An antibody Fv against an XRE family regulator, round by round

The starting design is an antibody Fv whose loops sit against a largely helical surface of a bacterial transcriptional regulator of the XRE family. All structures and outcomes here are computed predictions, and real binding may differ.

Target: MSTKNQALIQFGGRVKLARKNKGLSQEELASKASLHRTYIGMIERAEKNITLINMMKIAKALDVKLIELLEFVDNGK

Starting design: VH: QVQLVQSGAEVKKPGASVKVSCKASGYTSTTDSMNWVRQAPGQGLEWMGEIDFEDDYAYYDEKFQGRVTMTRDTSISTAYMELSRLRSDDTAVYYCARITNGPGSSSVYWGQGTTVTVSS VL: DIQMTQSPSFLSASVGDRVTITCRASQSVKIYLAWYQQKPEKAPKRLIYKASKLASGVPSRFSGSGSGTEFTLTISSLQPEDFATYYCQQVYSVVKTFGQGTKLEIK

Co-folded model of the target and the binder:
């Protein structure tokens, strides 16, 4: 049983927020980001430690700056 | 047109559980979510959590973590909120609120509220 | 949790007045801020979302502005049906907190 990291929880929540703002399903976002739908789900639920490259793919697919997905992920630092 | 009908009022003893239902009519989308919000007598609105219709994953406010469970039965278009180990300060009206999302737009639909009274 | 603080907590005004209610977040919520109206014994109604977008069916006398940590709800000409309690809510974080409310009463 794994304990979820707070930074991953915040990042996943921001991915979900941006995706829903665009009216995209997880499958549609995955297609746009050239990632698997299951991976998008795991990222949003903070079940996977995401790589920087995949963060960039997701930000591009959402048409947002990566910094917007990372704001306050480190608890405001 | 989305309409939400909640289950009826409940009176409970401390230590019991309550399960409030929220039945949707109309179309549903995987980009929607069901939120649960409560309001104690004379108090403001308090967000409890949400269940995301994409994957039925629930997110809770930490103050309810371990006592609340949010679920959905898609076959009957009904969402549930169950709160366990009830205390007198859980006396409140409990609302379900469905949020829909589209590109550049969003809508919210509210249930009528369910009064839960916790008393000895 | 992101704390949302409304001011004033209580406001008395007359029909026709312009009223402004403010909401401050303890940290930036960007534009992910909604305003709700609630009348006694009724479910809340969303007036504004994304800080400034008017919800469907809401009169144009309602408007919202702000971003980051400070937001305002303005009613340009108060009508009898606008006497209610108003709440802001941030929907930026995972936990979507409400402000404590502003009760608007008729003078």
């Amino acid at each position: 049983m794994s304990t979820k990291n707070q930074a991953l929880i915040q990042f996943g929540g921001r991915v979900k927020l941006a995706r829903k703002n665009k009216g995209l399903s997880q499958e549609e976002l995955a297609s746009k980001a050239s990632l698997h739908r299951t991976y998008i789900g795991m990222i949003e639920r903070a079940e996977k430690n995401i790589t920087l490259i995949n963060m960039m793919k997701i930000a591009k697919a959402l048409d947002v700056k990566l910094i917007e997905l990372l704001e306050f992920v480190d608890n405001g630092k | 047109q989305v309409q939400l009908v909640q289950s009826g009022a409940e009176v409970k003893k401390p230590g019991a559980s309550v399960k409030v239902s929220c039945k949707a009519s109309g179309y549903t989308s995987t980009t929607d979510s069901m939120n649960w919000v409560r309001q104690a007598p004379g108090q403001g609105l308090e967000w409890m959590g949400e269940i995301d219709f994409e994957d039925d994953y629930a997110y809770y406010d930490e103050k309810f973590q371990g006592r609340v469970t949010m679920t959905r039965d898609t076959s009957i278009s009904t969402a549930y909120m169950e709160l366990s180990r009830l205390r007198s300060d859980d006396t409140a009206v409990y609302y379900c609120a469905r949020i829909t999302n589209g590109p550049g737009s969003s809508s919210v639909y509210w249930g009528q509220g369910t009064t839960v009274t916790v008393s000895s | 949790d992101i704390q949302m603080t409304q001011s004033p907590s209580f406001l008395s005004a007359s029909v026709g007045d312009r009223v402004t209610i403010t909401c401050r977040a303890s940290q930036s919520v960007k534009i992910y801020l909604a305003w709700y109206q609630q009348k006694p014994e009724k479910a809340p109604k969303r007036l504004i979302y994304k800080a400034s977008k008017l919800a469907s069916g809401v009169p144009s006398r309602f408007s919202g502005s702000g971003s980051g940590t400070e937001f305002t709800l303005t009613i340009s000409s108060l009508q009898p049906e606008d006497f209610a309690t108003y709440y802001c809510q941030q929907v930026y974080s995972v936990v979507k907190t409400f402000g404590q409310g502003t009760k608007l009463e008729i003078k």

H: and L: mark the binder's heavy and light chains, and unprefixed residues belong to the target. Numbering runs sequentially along each chain.

CDR-H2 supplies acidic side chains that form salt bridges: H:E50 with K16, H:D52 with K16 and K20, H:E54 with R19, and H:D55 with R45. K20 also hydrogen bonds to the backbone of H:T31 and rests against H:N101. From the light chain, L:Y32 meets L17 and N21, while L:Y92 lies against R14 and L17. Each round is compared with the baseline, the best design so far.

In round 1, the variant with H:D32→G, L:Y32→D and L:Y92→K is predicted to bind far worse than the start. H:D32 only grazes K20, but both tyrosines cover the hydrophobic L17, and a lysine at L:92 would bring positive charge toward R14. Either the lost cover or the added charge could hurt, though the variant has no reliable pose to confirm this.

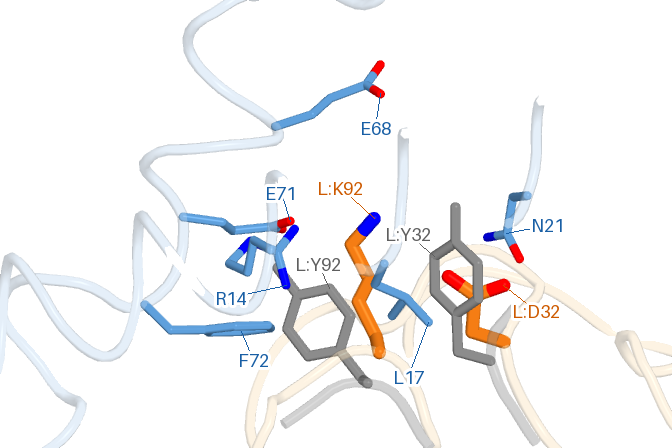
L:Y92→K and L:Y32→D near R14, L17 and N21, with old side chains in gray, new ones in orange and target residues in blue. Dashes in these pictures mark polar contacts in a single prediction; only those that persist from model to model count as bonds in the text.

Round 2 brings the binder carrying H:N101→Y, which is predicted to outperform the baseline. This CDR-H3 position leans on K20 before and after, and the ring probably offers the lysine's carbon chain a broader surface. Elsewhere, H:T31 gains contact with S25, and L:K30 with E71. The substitution is carried forward.

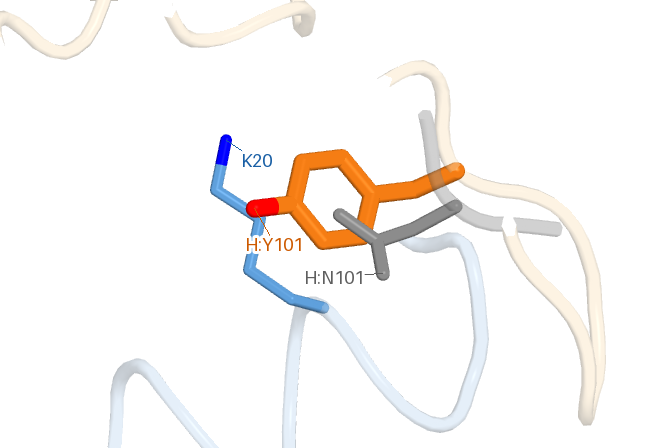
H:N101→Y beside the target's K20.

In round 3, the prediction for H:D52→E with L:A55→D places it above the baseline. The longer glutamate keeps the salt bridges to K16 and K20, lies against K16, and no longer sits close to the negative E44. That relief is a plausible cause, since L:55 makes no lasting target contact, but neither change is tested alone. Both are kept, although the contacts of L:S28 with F72 and L:K30 with E71 drop away.

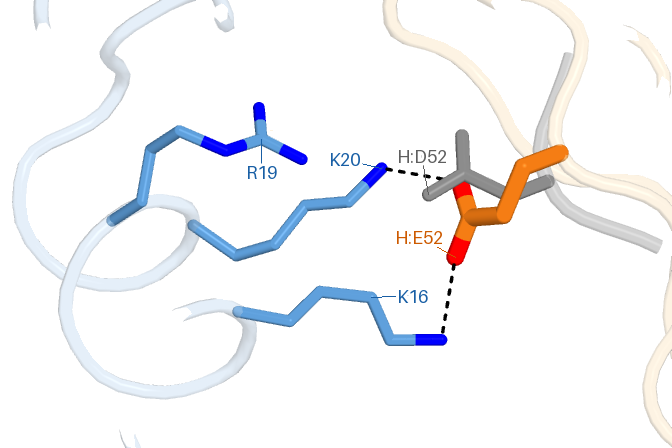
H:D52→E with the target's K16, R19 and K20.

Round 4 puts H:T30→P, H:T100→I and L:V95→I on the binder, and predicted binding goes up. The proline in CDR-H1 settles against S25, which the threonine did not steadily reach, while neither isoleucine engages the target. H:T31 now meets L24, and H:E54 loses its R19 salt bridge but gains a hydrogen bond to the E27 backbone. The set may fit this stretch more closely, and all three join the baseline.

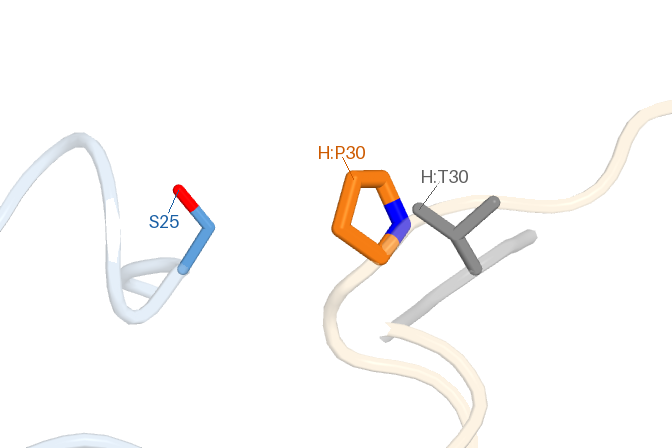
H:T30→P beside the target's S25.

The round 5 variant, with H:Y57→Q, H:Y101→N and L:Y92→L, is expected to bind much worse. The heavy chain positions still touch R45 and K20, but leucine at L:92 loses the L17 contact and the backbone hydrogen bond to R14. The set also undoes round 2, so the cost is probably shared.

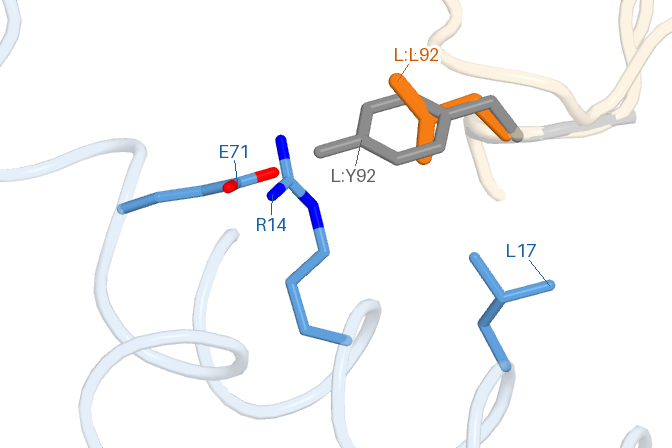
L:Y92→L with the target's R14, L17 and E71.

In round 6 the binder carries H:E52→Q, H:E54→R and H:D55→S, and falls far short of the baseline in predicted binding. No dependable pose emerges. Three acids leave CDR-H2, including partners for K16, K20 and R45, and an arginine arrives, which likely spoils the loop's charge match with this basic surface.

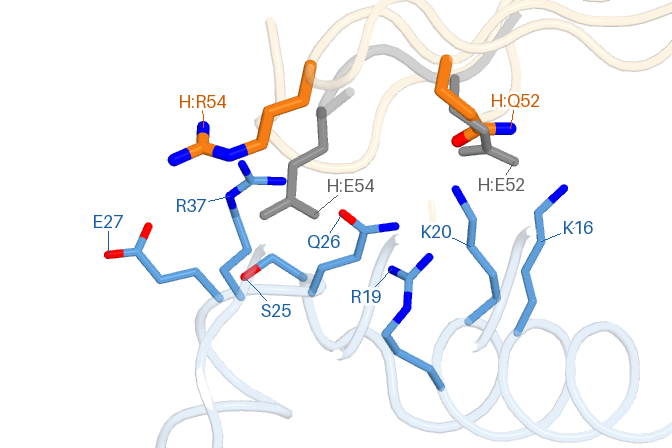
H:E54→R and H:E52→Q laid onto the earlier design's pose, near K16, K20, Q26 and E27.

Modelling H:G102→A, L:K53→N and L:S93→D in round 7 places the variant level with the baseline, which stays. Alanine, like glycine, only skims the area around G23, and L:53 has no steady contact. The new aspartate brushes Q10 and R14 without forming a salt bridge. H:P103 gains contact with K22 while H:P30 loses S25.

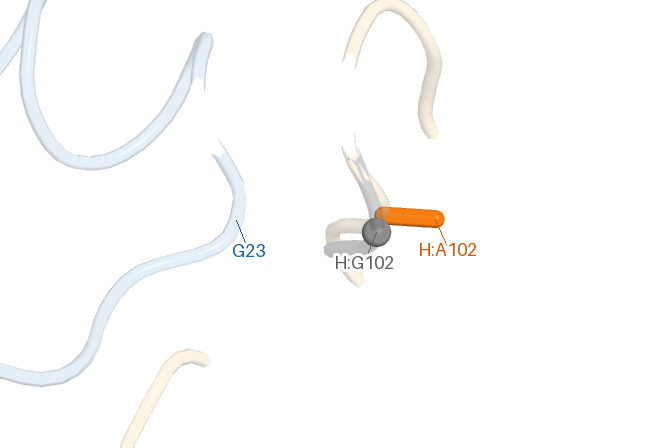
H:G102→A beside the target's G23.

Round 8 makes H:G102→A alone, and predicted binding is flat. H:P103 again reaches K22, to no evident benefit. There seems to be room for a methyl group at this edge of the interface, but the baseline keeps its glycine.

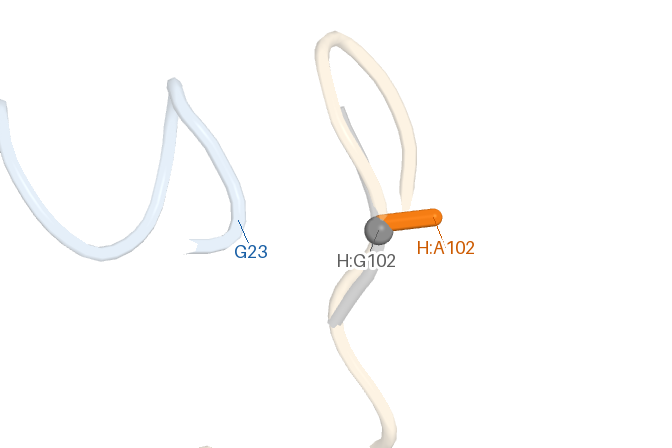
The single substitution H:G102→A near G23.

In round 9, the H:T31→N, H:E54→Q and H:G104→H variant is predicted to bind worse. The asparagine adds hydrogen bonds to R19 and the L24 backbone, but the glutamine lets go of S25 and the E27 backbone. Histidine at H:104 loses the backbone-to-backbone bond with N21, perhaps because that geometry needs glycine's flexibility. The new bonds apparently do not cover the losses.

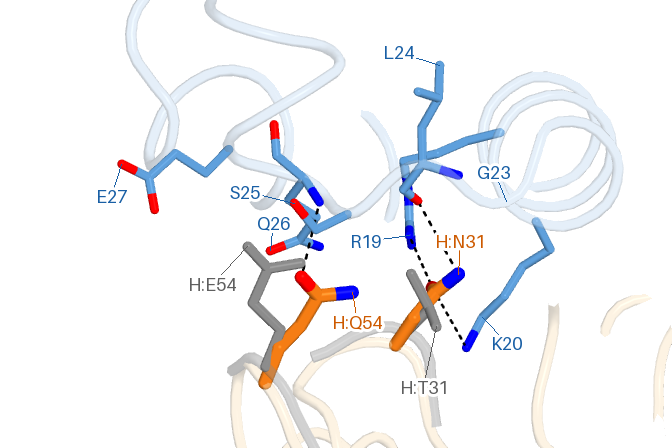
H:T31→N and H:E54→Q near R19, L24, S25, Q26 and E27.

Round 10 offers the binder carrying H:E50→Y, which is expected to underperform the baseline. A salt bridge to K16 gives way to a glancing touch. L:Y92 picks up contacts with E71 and F72, but these do not seem to replace the lost charge pair.

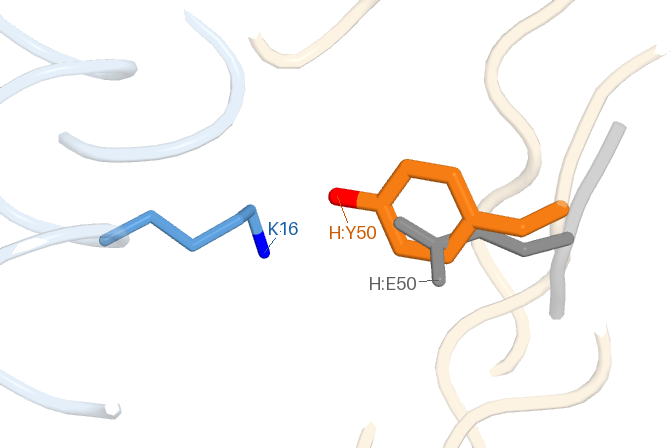
H:E50→Y beside the target's K16.

The prediction for H:E50→R in round 11 places it far below the baseline, with no trustworthy pose. Together with round 10, this suggests a simple electrostatic order opposite K16: an acid does best, a neutral ring worse, and a positive side chain worst.

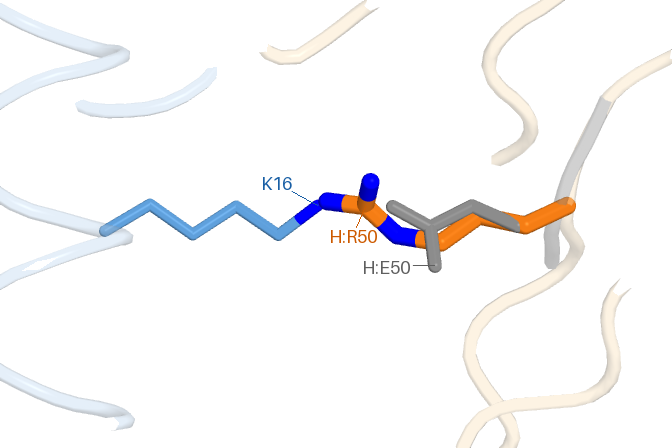
H:E50→R laid onto the earlier design's pose, beside K16.

With H:Y101→D and L:Y92→E on the binder in round 12, predicted binding drops sharply. The glutamate forms a salt bridge with R14 but gives up the tyrosine's packing against R14 and L17. The aspartate still touches K20, while nearby H:G104 loses its bond to N21. Even beside basic residues, these two acids appear to be poor replacements for two rings.

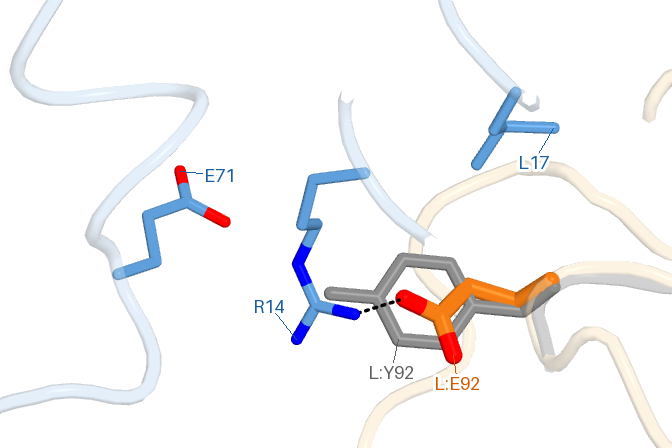
L:Y92→E with the target's R14, L17 and E71.

The round 13 variant, with H:D55→L, H:G102→M and L:S93→G, is predicted to bind far worse. It cannot be placed with confidence. Leucine cannot reproduce the aspartate's salt bridge to R45 or its hydrogen bond to Q26, which makes it a suspect, though the bulky methionine or flexible glycine may contribute.

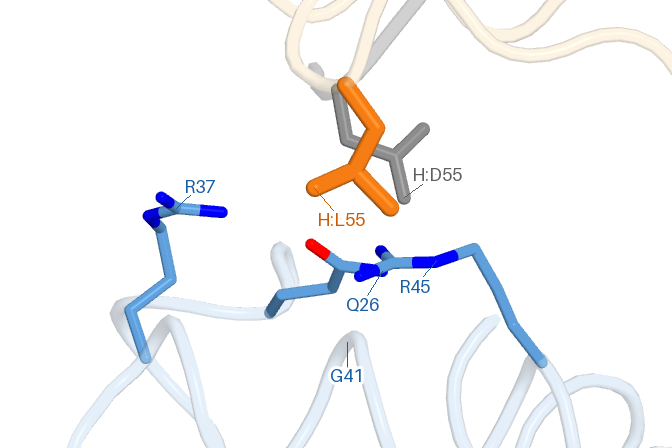
H:D55→L laid onto the earlier design's pose, near Q26, R37, G41 and R45.

In round 14 the binder carries H:P30→V, H:Y59→F and H:G102→S, and trails the baseline in predicted binding. Valine loses the proline's contact with S25, and phenylalanine only grazes K16, where tyrosine lay against it. Serine stays as peripheral as glycine. Looser packing at the first two sites may explain the decline.

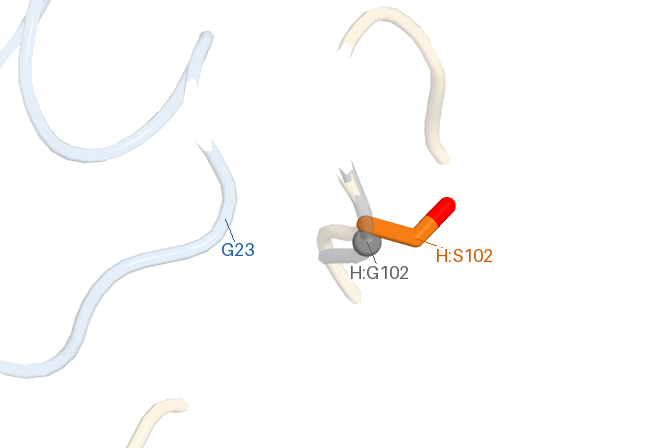
H:G102→S beside the target's G23.

Modelling H:E54→H, L:K30→H and L:Y92→W in round 15 puts the variant far below the baseline. Tryptophan preserves the tyrosine's contacts, so suspicion falls on the histidines. At H:54 the hydrogen bonds to the Q26 and E27 backbone disappear, and at L:30 the baseline's salt bridge with E71 becomes a hydrogen bond and packing contact.

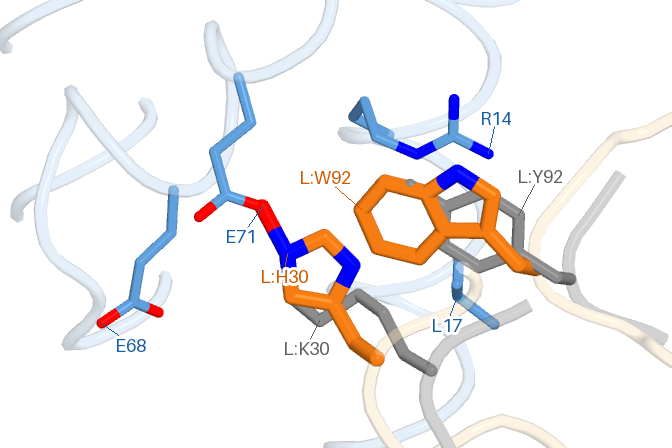
L:Y92→W and L:K30→H near R14, L17, E68 and E71.

Round 16 puts H:D55→I, H:Y101→A and L:K50→E on the binder, and predicted binding falls steeply. The set removes the acid paired with R45, the ring against K20 and the lysine that hydrogen bonds to N21. With three changes and no reliable pose, their shares cannot be separated.

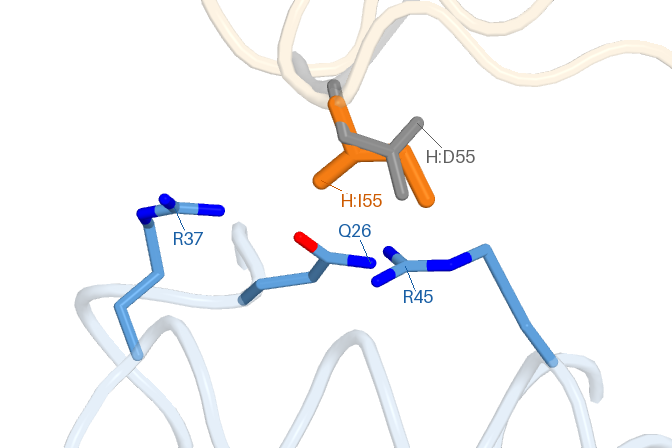
H:D55→I laid onto the earlier design's pose, near Q26, R37 and R45.

In round 17, the H:Y101→W variant is expected to bind about as well as the baseline. Tryptophan keeps the K20 contact and extends to N21, which L:Y32 now also engages. Either aromatic ring seems to serve, and the added contacts bring no clear gain, so tyrosine stays.

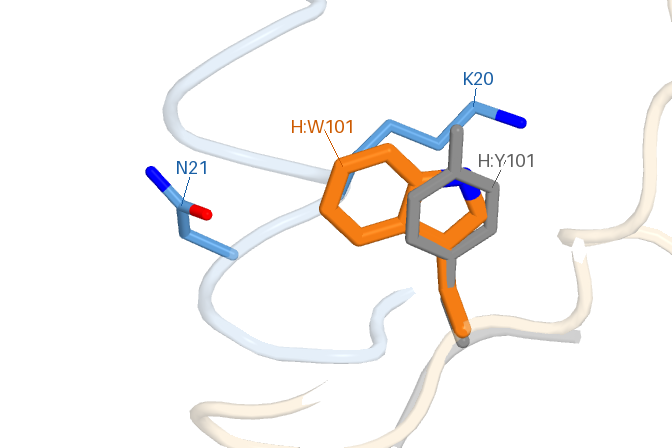
H:Y101→W with the target's K20 and N21.

Round 18 brings the binder carrying H:P30→A, which matches the baseline in predicted binding and is not adopted. Alanine only brushes S25, so the proline's closer contact seems to matter little by itself. That cautions against crediting this position alone for rounds 4 or 14.

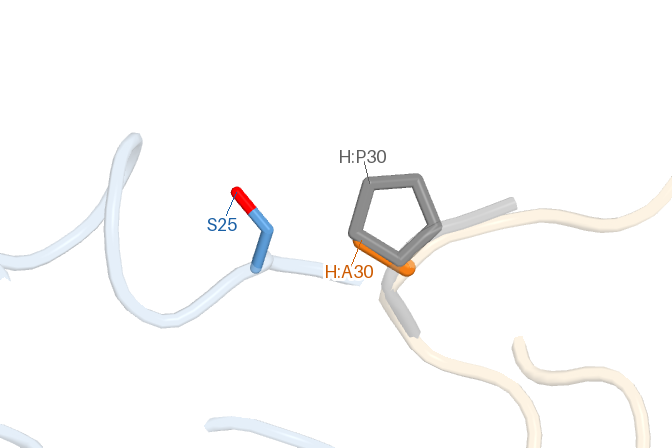
H:P30→A beside the target's S25.

The best design overall is the one from round 4, carrying H:T30→P, H:D52→E, H:T100→I, H:N101→Y, L:A55→D and L:V95→I. It is predicted to bind far better than the start, with a confidently modelled interface.

Final design: VH: QVQLVQSGAEVKKPGASVKVSCKASGYTSPTDSMNWVRQAPGQGLEWMGEIEFEDDYAYYDEKFQGRVTMTRDTSISTAYMELSRLRSDDTAVYYCARIIYGPGSSSVYWGQGTTVTVSS VL: DIQMTQSPSFLSASVGDRVTITCRASQSVKIYLAWYQQKPEKAPKRLIYKASKLDSGVPSRFSGSGSGTEFTLTISSLQPEDFATYYCQQVYSVIKTFGQGTKLEIK

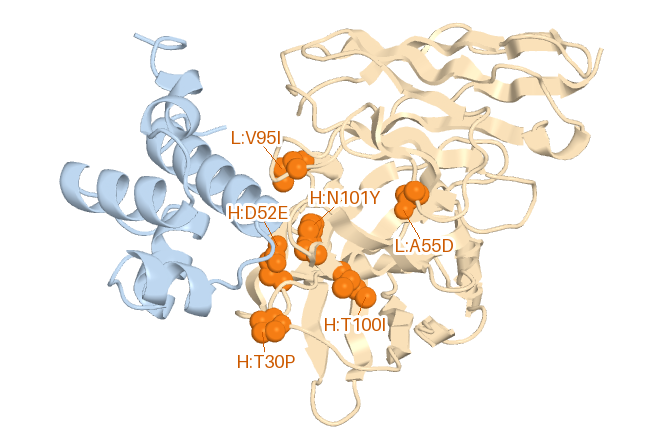
The whole final complex, with the target in pale blue, the binder in pale orange and side chains that differ from the start as orange spheres.

Against this target, the predictions favor an acidic CDR-H2: glutamate at H:50 for K16, glutamate at H:52 for K16 and K20, glutamate at H:54 for the backbone of Q26 and E27, and aspartate at H:55 for R45. They also favor aromatic rings, with tyrosine or tryptophan at H:101 against K20, and tyrosines at L:32 and L:92 over L17, the latter also covering R14. H:Y59, H:G104, L:K30 and L:K50 appear to lend support. The evidence is most direct at H:50 and H:101, since the other preferences come from combined substitutions, while H:30 and H:102 each tolerate alanine.

The changes to avoid, by these predictions, are positive charge facing K16, neutral or hydrophobic replacements for the CDR-H2 acids, and smaller or charged side chains in place of the interface rings, even when the swap creates a new salt bridge.